Side-chain changes in a minibinder against human ABHD14B

The target is human ABHD14B, a putative protein-lysine deacylase. Its binding site is formed by loops and helices that mix nonpolar side chains with polar and charged groups.

Target sequence: AASVEQREGTIQVQGQALFFREALPGSGQARFSVLLLHGIRFSSETWQNLGTLHRLAQAGYRAVAIDLPGLGHSKEAAAPAPIGELAPGSFLAAVVDALELGPPVVISPSLSGMYSLPFLTAPGSQLPGFVPVAPICTDKINAANYASVKTPALIVYGDQDPMGQTSFEHLKQLPNHRVLIMKGAGHPCYLDKPEEWHTGLLDFLQGLQ

Starting binder, 63 residues: SELLEAIIKARRRVEKGELSLEQIKELIEALERILDAAKTDSMKEYVALLLAIVKAKYAKLQQ

Co-folded model of the target and the binder:
């Protein structure tokens, strides 16, 4: 099995300290970076415990999970917008710069849609991929903005999750998308069906340019 | 489930401004009790997320 290097630390983003965990291929060479966000009851630790960071690094990606402002180990960081409202796209841009990720694939469950959607749709934004998992705020992006996004997306949700169905109705407006619906899974579908999650995620990433 | 759908519907009503400040406060208190009793990850996250959104709206309306 390919070796993996793991570490954690903090970065400064717009004057706020944010905690992160990362996993890197042992070779030191990554195809591209994957930035993992999280829902309101979760954190970067969720991705570590699920094994997602390790599996991404084994597959040749730099995997970085942050703790969002006010959550996890980032409790002292002020959020740039009230929960439920779009954050400025510049917030995740600053995260990407501070971590020196280059353009990452962004994995964005639930709460984190308030951060990822304005980042994805910002003028000039070009990401190698986007993996929304039943995110909030999909109704706050207009059809023209969805239509302008060239980024390939893997839209993920559990079939028992009404938020997944609702967010899909908006996200399907992205011109370049695939869908992974996990039968029998609820809102944190990656916790309910971890093998389907990892298989579908890695398949999607492998198919990117 | 019926409870999950009711929770999501309540969120939409709050976002549309259909509830008074008193009704929003009562919703917050109900959601806290529901969160304390929730047994699945899905229900816990739905309720916690709605609670955070509703609290943010409540704070904004009080200025």
């Amino acid at each position: 099995a390919a070796s993996v290097e793991q570490r954690e630390g903090t970065i400064q983003v717009q004057g706020q300290a944010l905690f992160f965990r990362e996993a890197l291929p042992g070779s030191g060479q990554a195809r591209f970076s994957v930035l993992l966000l999280h829902g309101i009851r979760f954190s970067s630790e969720t991705w570590q415990n699920l094994g997602t960071l390790h599996r991404l690094a084994q597959a040749g990606y730099r995997a970085v999970a942050i703790d969002l402002p006010g959550l996890g180990h980032s409790k002292e960081a002020a959020a740039p917008a009230p929960i439920g409202e779009l954050a400025p796209g510049s917030f995740l841009a600053a995260v990407v710069d501070a971590l020196e990720l280059g353009p990452p694939v962004v994995i964005s469950p639930s709460l984190s849609g308030m951060y990822s959607l304005p980042f994805l749709t910002a003028p000039g934004s070009q990401l190698p991929g986007f993996v929304p998992v039943a995110p909030i705020c999909t109704d706050k992006i207009n059809a023209a903005n969805y239509a302008s996004v060239k980024t390939p997306a893997l839209i993920v949700y559990g079939d028992q999750d009404p938020m997944g169905q609702t967010s899909f109705e908006h996200l399907k407006q992205l011109p370049n998308h695939r869908v992974l619906i996990m039968k029998g899974a609820g809102h944190p579908c990656y916790l309910d069906k971890p093998e389907e999650w990892h298989t579908g995620l890695l398949d999607f990433l492998q198919g990117l340019q | 489930s019926e409870l999950l759908e009711a929770i999501i519907k309540a969120r939409r009503r709050v976002e549309k401004g259909e509830l008074s400040l008193e009704q929003i406060k009562e919703l917050i208190e109900a959601l806290e009790r529901i969160l304390d009793a929730a047994k699945t990850d899905s229900m816990k996250e739905y309720v916690a997320l709605l609670l955070a959104i509703v609290k943010a709206k409540y704070a904004k309306l009080q200025q």

Every structure and outcome here is computed, and none comes from an experiment. At the start, binder helix 3 lies against target R41, I83, M163 and H187, while helix 1 meets target P162. Each variant is compared with the parent, the best design up to that point. Changes always refer to the binder.

Q: What does A48I/L49R/A52M do?

A: Predicted affinity decreases sharply, and the parent stays. In the parent, binder L49 sits among target L111, I136 and M163, while the two alanines meet target R41 and I83. The variant cannot be placed reliably. A charge in that nonpolar patch is a plausible cause, as is crowding by the larger side chains.

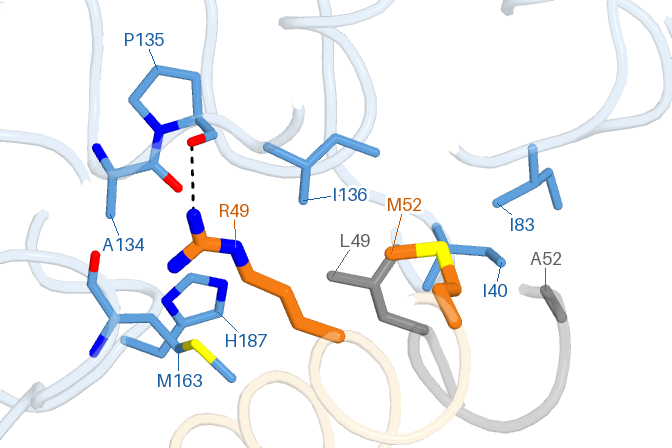
L49R and A52M near target I83, I136 and M163, with old side chains gray, new ones orange and target residues blue. These views use one predicted model apiece and draw its polar contacts as dashes; the description keeps to bonds found in a majority of the models.

Q: How does L4D/L49I/I53L fare?

A: Predicted affinity is about the same, so nothing is carried forward. Binder position 4 still touches target P162, I49 adds target I40, and L53 adds target I136. Binder Y46 loses its hydrogen bond to target D161, so gains and losses may cancel.

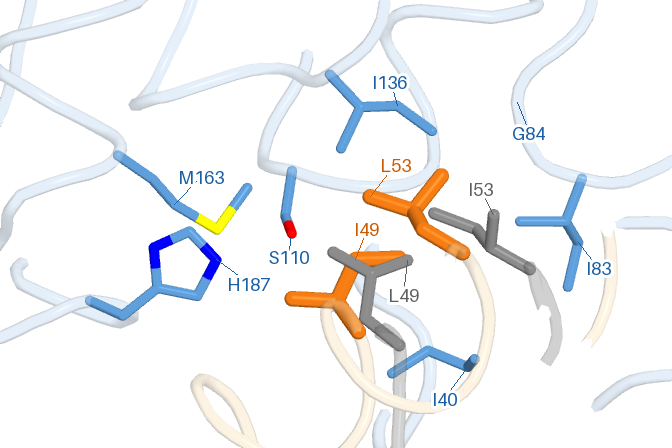
L49I and I53L near target I40, I83 and I136.

Q: What follows from L35S/Y46F?

A: The pair decreases predicted affinity and is dropped. Binder position 35, in helix 2, loses its faint contact with target R41. Binder F46 stays against target M163 and H187 but lacks the hydroxyl that bonded to target D161. This variant alone cannot show which change is responsible.

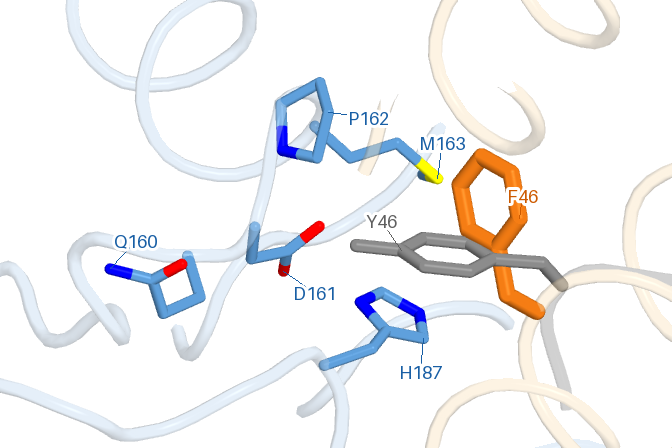
Y46F beside target D161, M163 and H187.

Q: What about L35E/I53Y?

A: Predicted affinity holds level, and the parent remains. Binder E35 forms a salt bridge with target R41, which leucine only grazed. Binder Y53 merely brushes target I83 and G84, where isoleucine rested against I83, perhaps offsetting the new bridge.

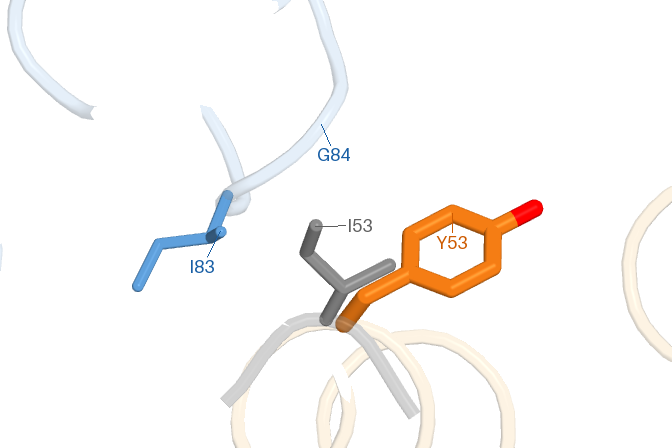
I53Y beside target I83 and G84.

Q: What is the effect of E45S/A56M/K57H?

A: A large decrease in predicted affinity rules it out. Binder E45 hydrogen-bonds to target S110 and the I40 backbone and lies against F42 and H187, whereas serine hardly reaches this pocket. Binder M56 gains firmer contact with target P82, and position 57 makes no lasting contact either way. Losing the glutamate is the likeliest cause, though it is not isolated.

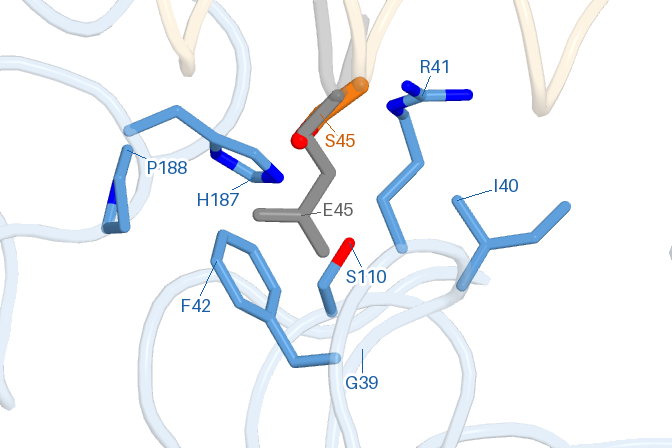
E45S among target I40, F42, S110 and H187.

Q: What does I53L do alone?

A: Predicted affinity barely moves, and the change is not kept. Leucine retains target I83 and adds I136, but binder R12 and Y46 lose their hydrogen bonds to target T166 and D161.

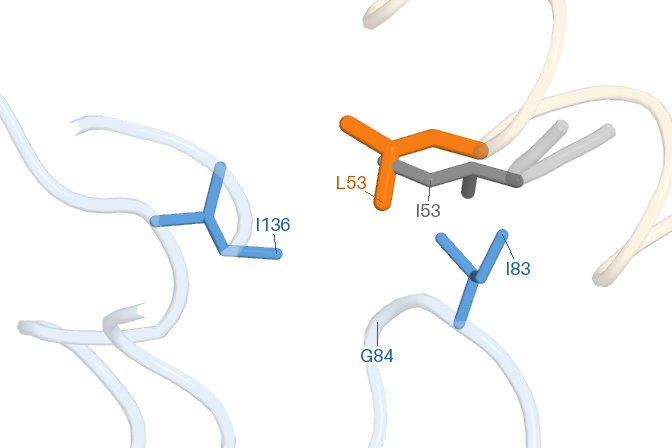
I53L beside target I83, G84 and I136.

Q: What does Y46F do alone?

A: Predicted affinity increases, and this variant becomes the parent. The ring gives up the bond to target D161, keeps M163 and H187, and adds P162. Binder I8 also reaches target M163, and binder E15 pairs with target K140. A fully nonpolar ring may suit the proline and methionine better. The result points to L35S as the liability in the earlier pair.

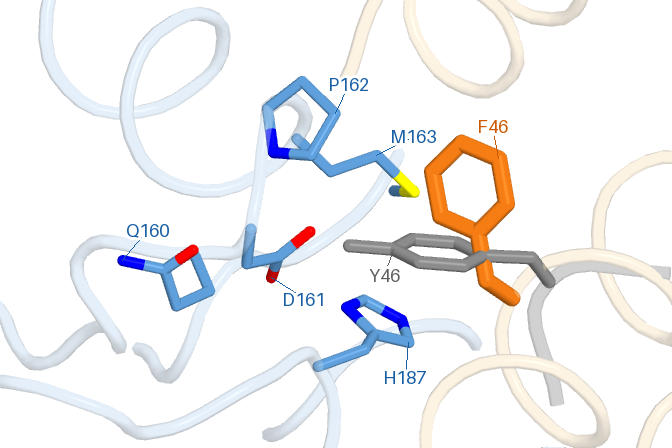
Y46F beside target D161, P162, M163 and H187.

Q: How does E5K/I8V compare with this parent?

A: There is no appreciable shift in predicted affinity, and the parent stands. Binder K5 leaves target P162, and the shorter V8 loses target M163 and only skims P162. Binder R12 regains its bond to target T166, which may compensate.

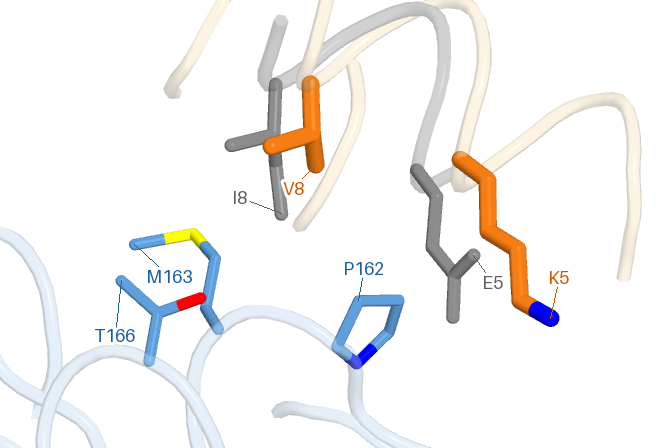
E5K and I8V near target P162, M163 and T166.

Q: And I8V by itself?

A: Predicted affinity is again about level, so the parent is unchanged. Valine holds target P162 but not M163, suggesting that the longer reach of isoleucine is dispensable.

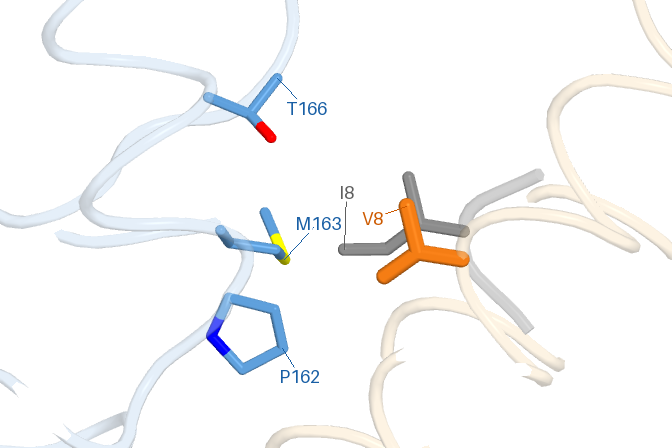
I8V near target P162, M163 and T166.

Q: What happens with S42G?

A: The change leaves predicted affinity much as it was and is not adopted. Binder S42 touches target G186 and hydrogen-bonds to the H187 backbone, while glycine only grazes target H187 and P188. Binder E45 gains a bond to target S110, possibly making up the loss.

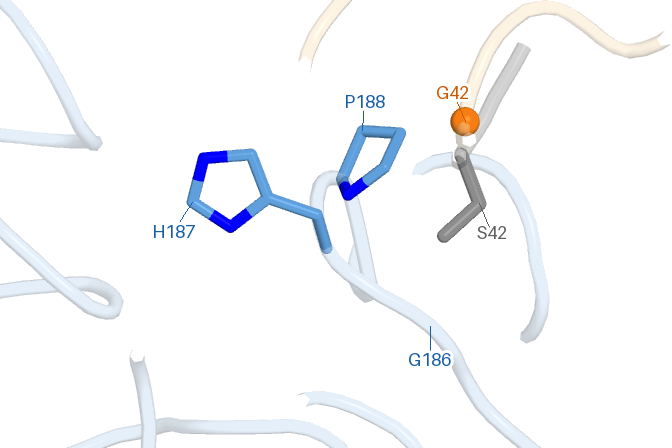
S42G beside target G186, H187 and P188.

Q: How does S42N/E45F/K60N fare?

A: Predicted affinity decreases steeply, and the variant is discarded. No dependable bound arrangement emerges. In the parent, binder E45 accepts hydrogen bonds from the backbone of target I40 and R41, which a bulky phenylalanine side chain cannot do. That probably matters most, but replacing binder S42 and breaking the salt bridge from binder K60 to target E85 may contribute.

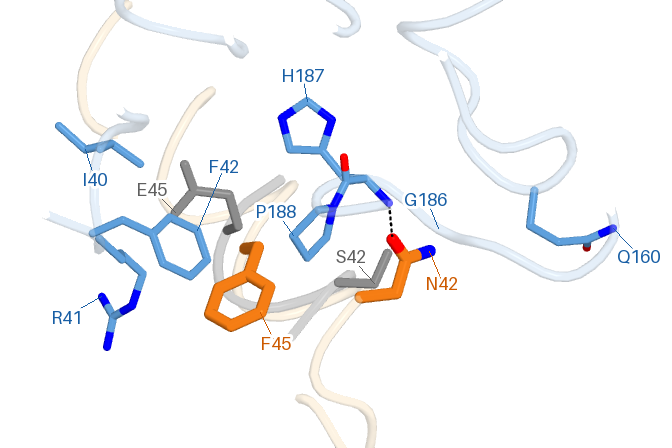
E45F and S42N near target I40, R41, F42 and H187.

Q: What comes of D41E/F46Y/I53L?

A: Predicted affinity decreases slightly, so the parent stays. Binder position 41, previously at the fringe of the site, forms a salt bridge with target R41, and binder L53 adds target I83. Tyrosine keeps the same neighbours as phenylalanine, although helix 1 loses contacts with target P162 and M163. Undoing Y46F is the likely cost, given its effect alone.

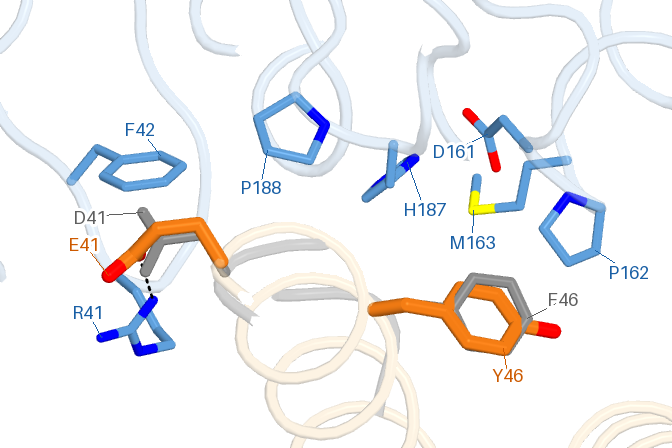
F46Y and D41E near target R41, P162, M163 and H187.

Q: What does E5K/R12Q/I53L do?

A: Together these increase predicted affinity, and all three pass into the new parent. Binder position 5 still touches target P162, position 12 has no stable contact before or after, and L53 spans target I83 as well as I136. Binder A56 also meets target I83. Fuller coverage of this nonpolar patch may help, but I53L alone was neutral on an earlier parent, so no single change earns the credit.

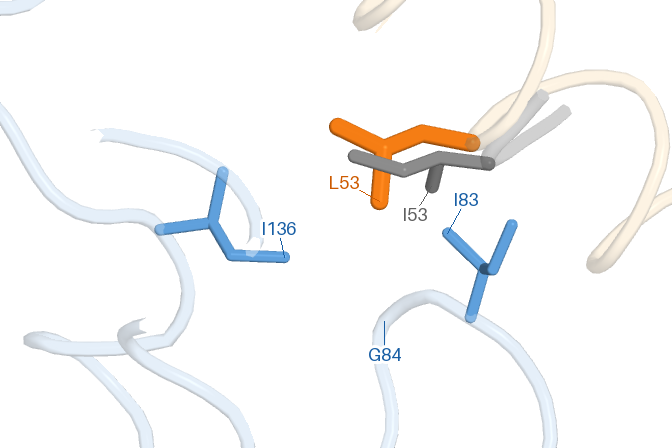
I53L beside target I83, G84 and I136.

Q: What is the effect of I8V/L49I?

A: A slight increase in predicted affinity makes this the parent. Binder I49 keeps target L111, I136 and M163 and adds I40. Binder V8 gives up target M163, which binder L50 now touches. Isoleucine's branching may fit the patch a little better, though L49I is not tested alone.

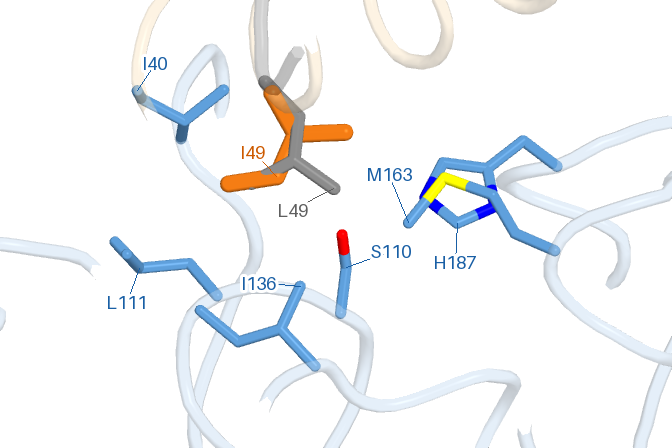
L49I among target I40, L111, I136 and M163.

Q: What does D41E do alone?

A: Predicted affinity is essentially unchanged, and the parent is retained. Aspartate only brushes target F42 and P188, while the longer glutamate forms a salt bridge with target R41. The cost of drawing both charges away from water may cancel their attraction.

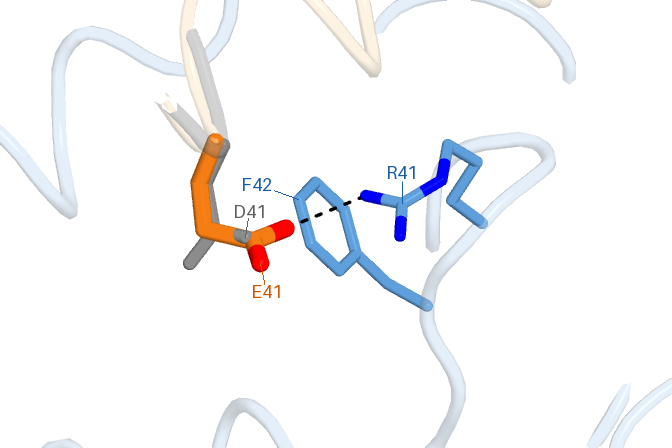
D41E beside target R41 and F42.

Q: How does L4E fare?

A: Predicted affinity stays about where it was, and the change is left out. Glutamate touches target P162 as leucine did, while binder K5 and V8 lose contact with that proline. This edge of the interface appears tolerant.

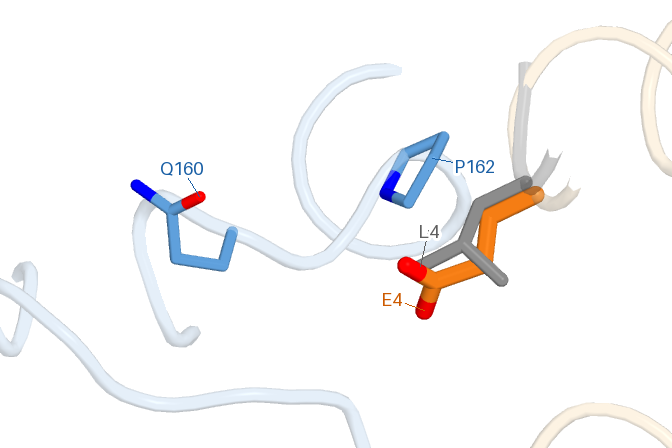
L4E beside target Q160 and P162.

The best design overall carries E5K/I8V/R12Q/Y46F/L49I/I53L. Its predicted affinity is far higher than that of the start, and its interface is modelled with confidence.

Final sequence: SELLKAIVKARQRVEKGELSLEQIKELIEALERILDAAKTDSMKEFVAILLALVKAKYAKLQQ

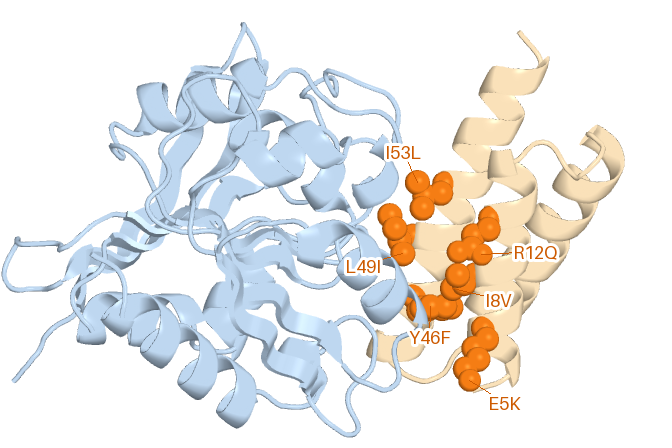
The whole final complex, with the target pale blue, the binder pale orange and side chains that differ from the start as orange spheres.

The predictions favor an interface carried by binder helix 3. They favor glutamate at 45, reaching the backbone of target I40 and R41, and phenylalanine over tyrosine at 46, against target P162, M163 and H187. Binder positions 49 and 53 suit branched nonpolar side chains, with isoleucine and leucine in the best design covering target I40, I83, L111, I136 and M163. That design also has salt bridges from binder E15 and K60 to target K140 and E85, though their separate worth is untested.

Binder positions 4, 8 and 42 tolerate the single changes tried, and an added salt bridge to target R41 brings no evident gain. The changes to avoid, each inferred from a variant with several changes, are serine or phenylalanine at binder position 45, serine at 35, and arginine at 49 together with bulkier side chains at 48 and 52.